User: The target is the ATP synthase epsilon chain from Hyphomicrobiaceae: MAEFSFELVSPERVLMSESVEHVVLPGSEGLLGVLSGHSPAVVTLKPGVISVLSGSTVKRKIYVRGGFAEINPETVTVLAEHAVDTEAADKDAISSELSVAEEDLADASDDDARYIAQSAIDALKSL
The starting minibinder has 63 residues: DRKLDYKIIQKVVEKIFKELGNKEKAFKIYKKEKEKILKKYKSKDLERQFKLLYKFLKYKYFN

The two are predicted to dock like this:
Amino acid sequence: MAEFSFELVSPERVLMSESVEHVVLPGSEGLLGVLSGHSPAVVTLKPGVISVLSGSTVKRKIYVRGGFAEINPETVTVLAEHAVDTEAADKDAISSELSVAEEDLADASDDDARYIAQSAIDALKSL
Amino acid sequence: DRKLDYKIIQKVVEKIFKELGNKEKAFKIYKKEKEKILKKYKSKDLERQFKLLYKFLKYKYFN
């Protein structure tokens, strides 16, 4: 299976840098699957889960909130403001992110803010 | 205005993407679009997303 370089960073540190076969990104307009050779793109990420797959098997799930992805045929770089590796995180970390998302929903002042907060809640509960 | 803030930012990102090979042009477009959009829309989320976009451009050109 062809691989490409996947890099996930926060503003101050690299969280993941690996050769991978397939990632699914939570793009603002929908889930975006990326394989080696994907045409160049830059996408805004909504709150959601990045899935790293090998074949049909999900190898890793990272929850992200606030981010951008640069996609090229041989590389994908994601900068995320918040990222939690759900395979490595304890349940307190996931619960904390859910509380933040629920507070965001309660504080939402318009339909766009509600949509974003609900998307985060739905993603976190799917874990 | 009830436009989805992520959709607005994505359009800015697409404009900058065309010039990612030219740091000076990319930052010029960033500054121009930030001024225009934050003047038109009063959204704390858009302000936050522009700050994050700036960090992304800094990472791109300095890493």
């Amino acid at each position: 299976m062809a691989e490409f370089s996947f890099e996930l960073v926060s503003p101050e540190r690299v969280l993941m840098s690996e050769s991978v076969e397939h990632v699914v990104l939570p793009g603002s307009e929908g889930l975006l699957g990326v394989l080696s050779g994907h045409s160049p793109a830059v996408v805004t990420l909504k709150p959601g889960v990045i899935s790293v797959l090998s074949g049909s098997t999900v190898k890793r799930k990272i929850y992200v909130r606030g981010g951008f992805a640069e996609i090229n045929p041989e590389t994908v770089t994601v900068l995320a403001e918040h990222a939690v590796d759900t395979e490595a995180a304890d349940k307190d970390a996931i619960s904390s992110e859910l509380s933040v998302a629920e507070e965001d929903l309660a504080d939402a002042s318009d339909d766009d803010a509600r949509y974003i907060a609900q998307s985060a809640i739905d993603a976190l509960k799917s874990l | 205005d009830r436009k989805l803030d992520y959709k607005i930012i994505q359009k800015v990102v697409e404009k900058i993407f065309k010039e990612l090979g030219n740091k000076e042009k990319a930052f010029k477009i960033y500054k121009k679009e930030k001024e225009k959009i934050l003047k038109k829309y009063k959204s704390k989320d858009l302000e936050r997303q522009f700050k994050l976009l700036y960090k992304f451009l800094k990472y791109k050109y300095f890493n």
What is the site like?

Model: It spans target strands bearing Val42, Thr44, Phe68, Glu70 and Leu79, nearby loops, and a helical stretch with Asp111, Asp112, Tyr115 and Ile116. Every structure and binding outcome here is computed, with nothing measured.

User: I need a binder at least as good as the start. Does Lys7Arg/Gln10His/Phe56Met clear that bar?

Model: No, it is predicted to fall short. Positions 7 and 10 lie in the binder's first helix, and 56 in its third. Neither design docks convincingly, so contacts cannot explain the drop. The start stays.

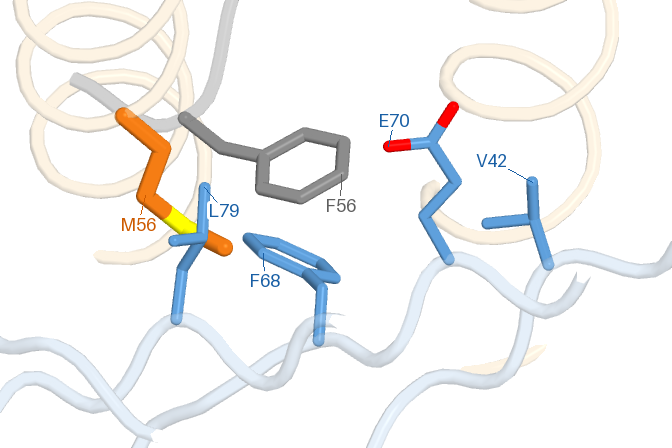
Phe56Met near target Val42, Phe68, Glu70 and Leu79, with the old side chain gray, the new orange and target residues blue. In every panel, a dashed line is a polar contact in that particular model; the discussion ignores those that don't recur across predictions.

User: If Asp5Ser were built, would it beat the start?

Model: Most likely, yes, by a large predicted margin. The binder now settles into place, with Ser5 in its first helix grazing target Asp112. Removing a negative charge beside that acid plausibly relieves repulsion. This becomes the best design so far.

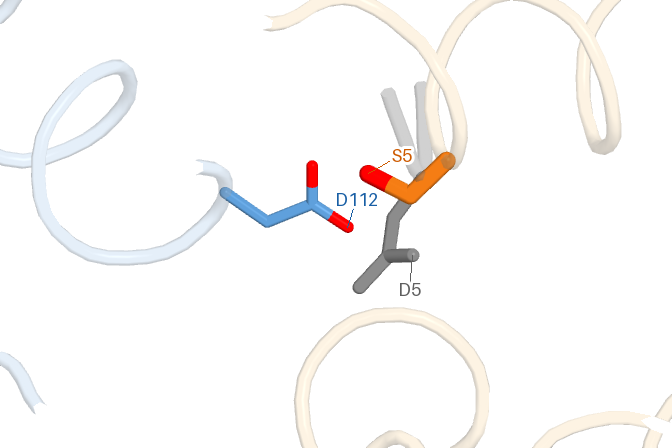
Asp5Ser beside target Asp112.

User: Is Gln10Met neutral for binding?

Model: No, it is predicted to be highly detrimental. Binder Gln10 hydrogen-bonds to target Thr44 and to the backbone of Val42 and Thr44. Methionine is similar in length but lacks the amide, which may be why the mutant has no reliable placement. Gln10 stays.

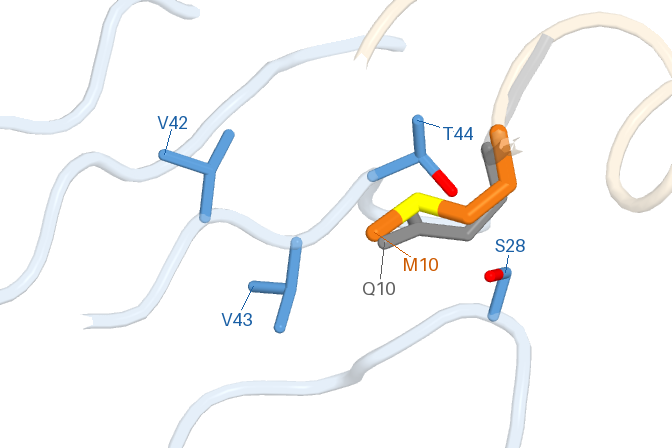
Gln10Met near target Ser28, Val42 and Thr44.

User: Weaker or stronger: the binder with Lys55Leu?

Model: Neither, by prediction. In the binder's third helix, both lysine and leucine rest against target Pro11. That contact seems to need only the side chain's hydrocarbon portion. The substitution is not kept.

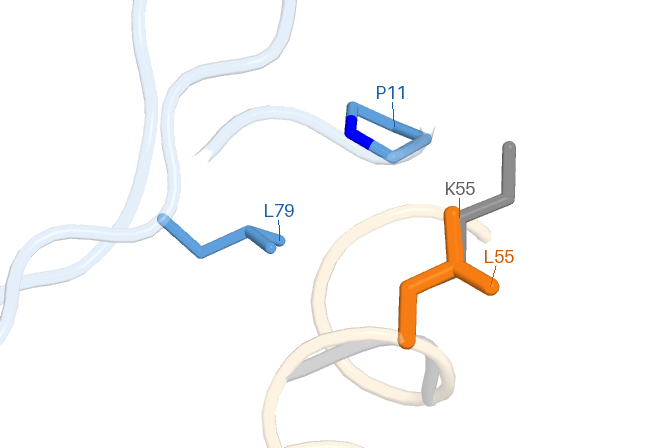
Lys55Leu near target Pro11 and Leu79.

User: Is Gln49Leu/Leu52Glu/Phe56Gln tolerated without loss of affinity?

Model: No, predicted affinity falls sharply, and the docking becomes uncertain. In the binder's third helix, Gln49 only brushes target Thr44 and Phe68, but Leu52 covers Gly67, Phe68, Leu79 and Glu81, and Phe56 lies against Val42, Phe68 and Glu70. Polar replacements probably suit this largely hydrophobic patch poorly, though the three effects cannot be separated. None is kept.

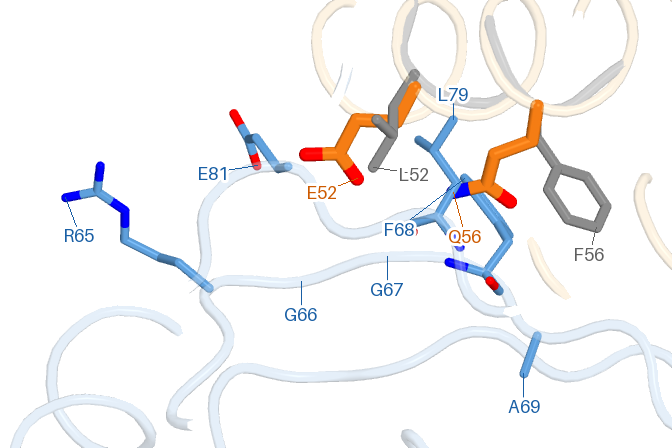
Phe56Gln and Leu52Glu, overlaid on the earlier design's pose, near target Phe68, Leu79 and Glu81.

User: Does Arg2Lys/Gln10Gly/Gln49Ile at least match the best design so far?

Model: No, it is predicted to fall far short, with no dependable pose. Binder Arg2, in the N-terminal loop, had leaned on target Tyr115, while Gln49 was peripheral. Glycine removes Gln10's hydrogen-bonding side chain and tends to destabilize helices, making it a plausible but unproven cause. The mutant is dropped.

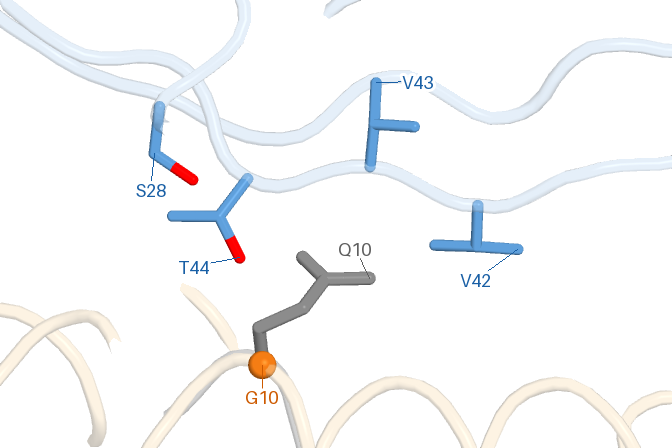
Gln10Gly, superimposed on the earlier design's pose, near target Ser28, Val42 and Thr44.

User: Would Asp45Asn beat the best design so far?

Model: Most likely, yes; predicted binding improves. Binder Asp45, in the third helix, touches target Ile116 but sits near the similarly charged Asp112. Asparagine keeps the Ile116 contact and sheds the charge, presumably easing repulsion. It joins Ser5 in the best design so far.

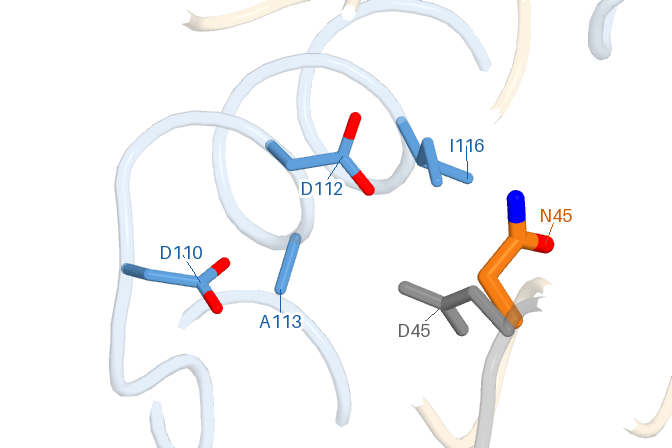
Asp45Asn near target Asp110, Asp112 and Ile116.

User: Is Gln10Ile/Phe17Gln/Phe56Ile a neutral change?

Model: No, it is computed to be very detrimental, leaving the binder's position unresolved. Besides removing Gln10's amide, it takes away two binder rings: Phe17, in the first helix, against target Pro40, Ala41 and Val42, and Phe56 against Val42, Phe68, Glu70 and Leu79. Any of these losses could matter, and all three substitutions are discarded.

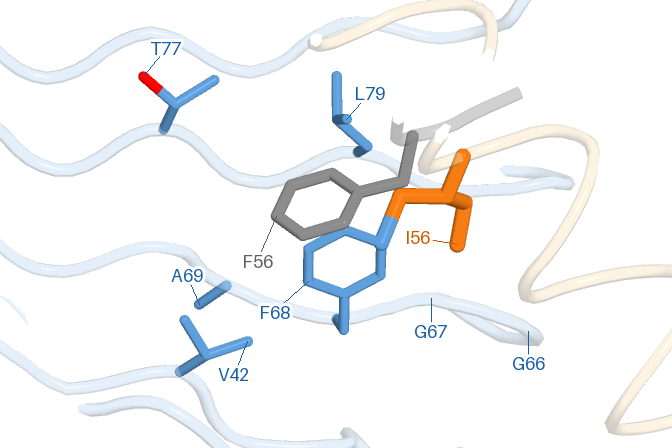
Phe56Ile near target Val42, Phe68 and Leu79.

User: Does Arg2Leu/Tyr6Ser/Val13Ala make binding weaker or stronger?

Model: Much weaker, by prediction, with no trustworthy docking. Binder Arg2 had met target Asp111 and Tyr115. In the first helix, Tyr6 had nestled among target Ser28, Thr44, Lys46, Tyr115 and Ile116, and Val13 against Val42 and Phe68. Shrinking both probably leaves gaps, although no substitution is isolated. The mutant is set aside.

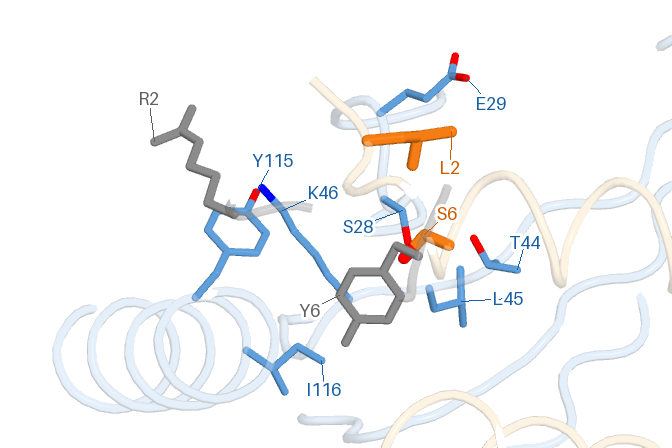
Tyr6Ser and Arg2Leu near target Ser28, Thr44, Lys46, Tyr115 and Ile116.

User: Is Gln10Ser tolerated?

Model: Yes, with predicted affinity about unchanged. Binder Ser10 gives up glutamine's bonds to the target backbone but still hydrogen-bonds to Thr44. Given the methionine result, a polar partner for Thr44 seems more important than length. With no gain, Gln10 stays.

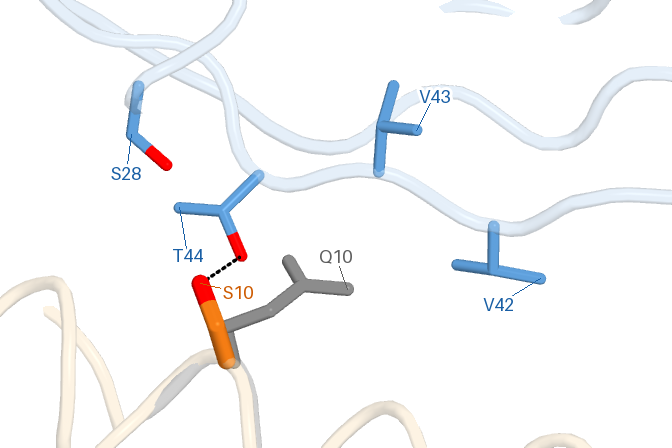
Gln10Ser near target Ser28, Val42 and Thr44.

User: I need to at least equal the best design so far. Does Tyr6Phe manage that?

Model: Yes, it is predicted to match it. Binder Phe6 meets the same target residues as tyrosine: Ser28, Thr44, Lys46, Tyr115 and Ile116. The ring apparently does the work, with the hydroxyl dispensable. Tyr6 is retained.

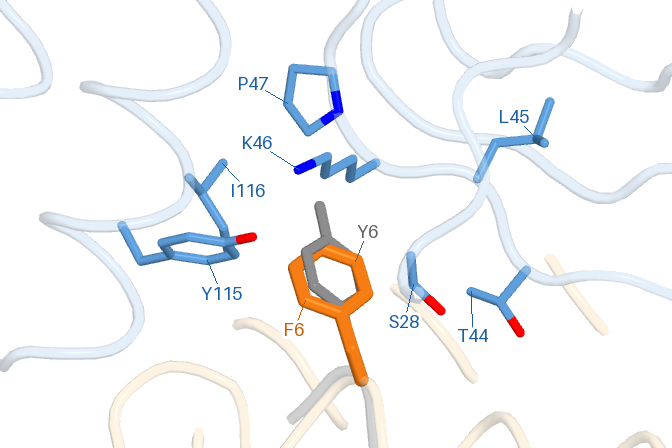
Tyr6Phe among target Ser28, Thr44, Lys46, Tyr115 and Ile116.

User: If Leu52Lys were built, would it come out ahead?

Model: Probably not; it is predicted to fall far behind. Binder Lys52 forms a salt bridge with target Glu81 but gives up leucine's contacts with Gly67, Phe68 and Leu79. Binder Lys55 also leaves target Pro11. The charge pair apparently cannot repay the lost hydrophobic packing, so Leu52 stays.

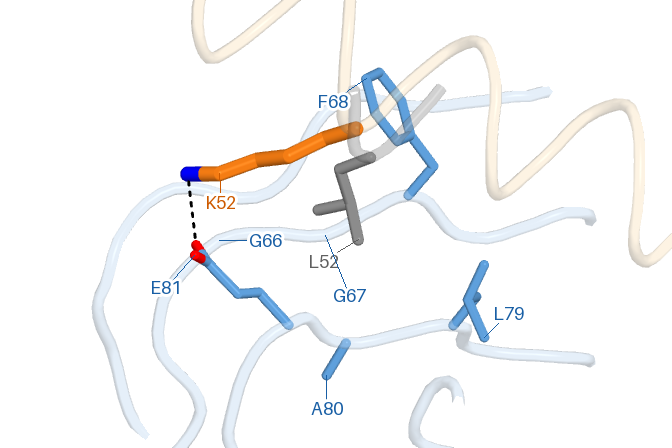
Leu52Lys near target Gly67, Phe68, Leu79 and Glu81.

User: Is Arg2Phe/Tyr6Phe/Val13Thr neutral?

Model: No, it is predicted to be detrimental. All three keep their target neighbors, but binder Ser5 loses a backbone hydrogen bond to target Asp112. Since Tyr6Phe alone is neutral, suspicion falls on Phe2, which removes a positive charge near target Asp111, or Thr13, which brings a hydroxyl to hydrophobic Val42 and Phe68. Nothing is carried forward.

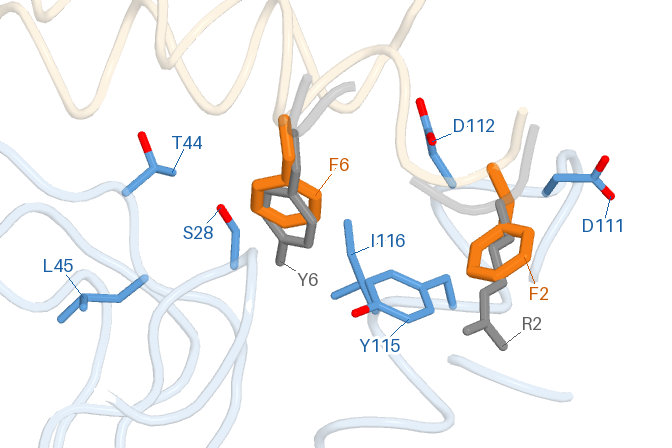
Tyr6Phe and Arg2Phe near target Thr44, Asp111, Asp112 and Tyr115.

User: Weaker or stronger with Asp1Ser/Arg2Pro/Lys3Gly?

Model: Stronger, by prediction. In the binder's N-terminal loop, Asp1 grazed target Asp112, and Ser1 grazes both Asp111 and Asp112. Pro2 keeps arginine's contacts with Asp111 and Tyr115, so a positive charge is not essential there. Gly3 trades lysine's Tyr115 contact for a backbone hydrogen bond to Asp112. Removing an acid and reshaping the loop may both help, but the credit is shared. All three enter the best design so far.

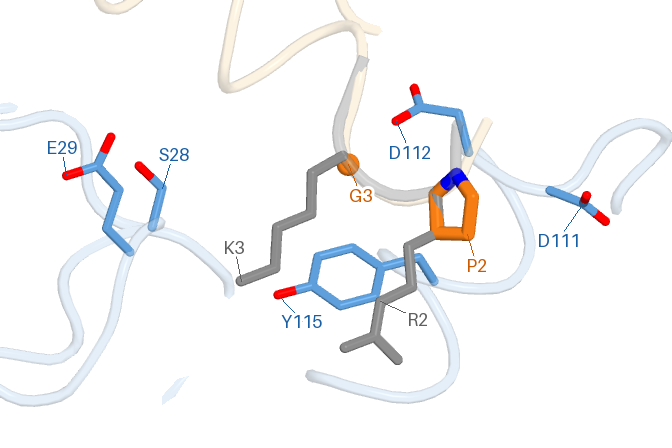
Arg2Pro and Lys3Gly near target Asp111, Asp112 and Tyr115.

User: Is Lys55Glu tolerated without losing affinity?

Model: Yes, predicted affinity is about the same. Binder Glu55 touches target Pro11 just as lysine does. Positive, negative and nonpolar side chains fare alike here, suggesting that charge matters little. Lys55 stays.

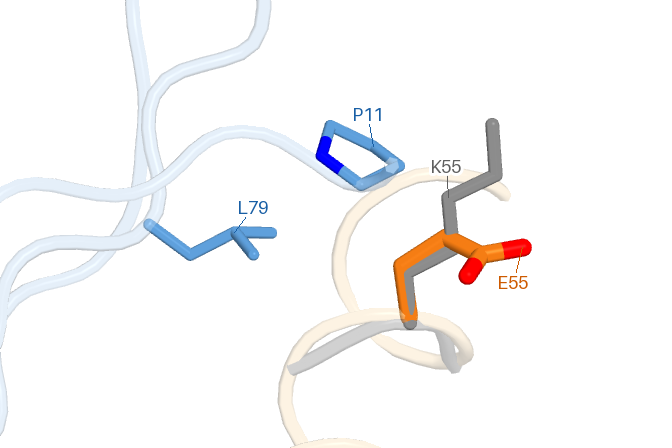
Lys55Glu near target Pro11 and Leu79.

User: Is Leu4Glu/Gln10Asn/Lys55Glu at least as good as the best design so far?

Model: Yes, and it is predicted to surpass it. Binder Glu4, in the first helix, keeps leucine's backbone hydrogen bond to target Asp112. Asn10 exchanges glutamine's bonds to the target backbone for one to Ser28, while holding Thr44. Glu55 reaches target Leu79 as well as Pro11.

Elsewhere, binder Leu20 and Phe56 gain contact with target Glu70 and Ala69, respectively, while binder Tyr6 and Ile9 lose target Pro47 and Thr44. Lys55Glu alone is neutral, so the gain may come from Asn10, Glu4 or the combination. All three are kept.

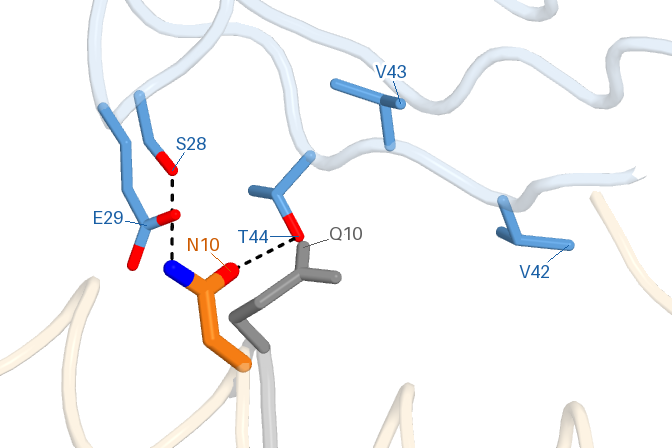
Gln10Asn near target Ser28, Val42 and Thr44.

User: Which design is best overall?

Model: That last mutant, Asp1Ser/Arg2Pro/Lys3Gly/Leu4Glu/Asp5Ser/Gln10Asn/Asp45Asn/Lys55Glu relative to the start. It has a confidently modelled interface and far better predicted binding.
Its sequence is: SPGESYKIINKVVEKIFKELGNKEKAFKIYKKEKEKILKKYKSKNLERQFKLLYEFLKYKYFN

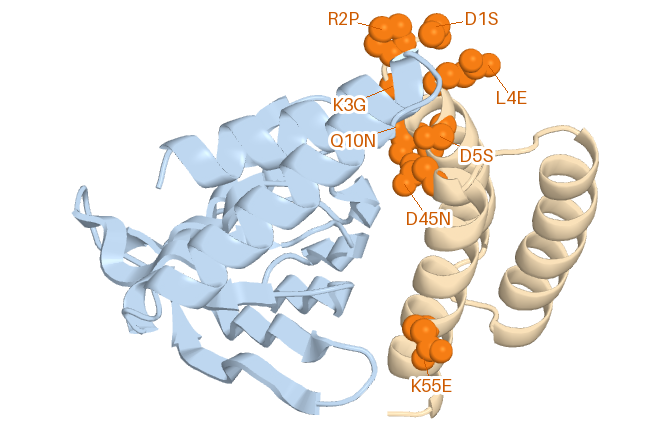
The whole final complex, target pale blue and binder pale orange, with side chains that differ from the start as orange spheres.

User: What does this target want from a binder?

Model: The predictions favor hydrophobic cover for the target's strands: binder Val13, Phe17, Leu52, Leu53 and Phe56 over Val42, Phe68 and their neighbors. Of these, only Leu52 is tested alone. They also favor an aromatic ring at binder position 6, against target Tyr115 and Ile116, and a polar side chain at 10, such as asparagine, glutamine or serine, bonding to target Thr44.

Near target Asp112, they favor uncharged residues at binder positions 5 and 45, with the backbone of residues 3 to 5 supplying hydrogen bonds. The final model also has salt bridges from binder Arg48 and Lys60 to target Glu81 and Glu70, and a hydrogen bond from binder Tyr59 to target Glu7, none tested by substitution. Binder position 55 is permissive.

The predictions disfavor acidic side chains close to target Asp112, a nonpolar residue at binder position 10, and charge at 52, even when it makes a salt bridge. Less certainly, they disfavor smaller or more polar replacements at binder positions 6, 13, 17 and 56.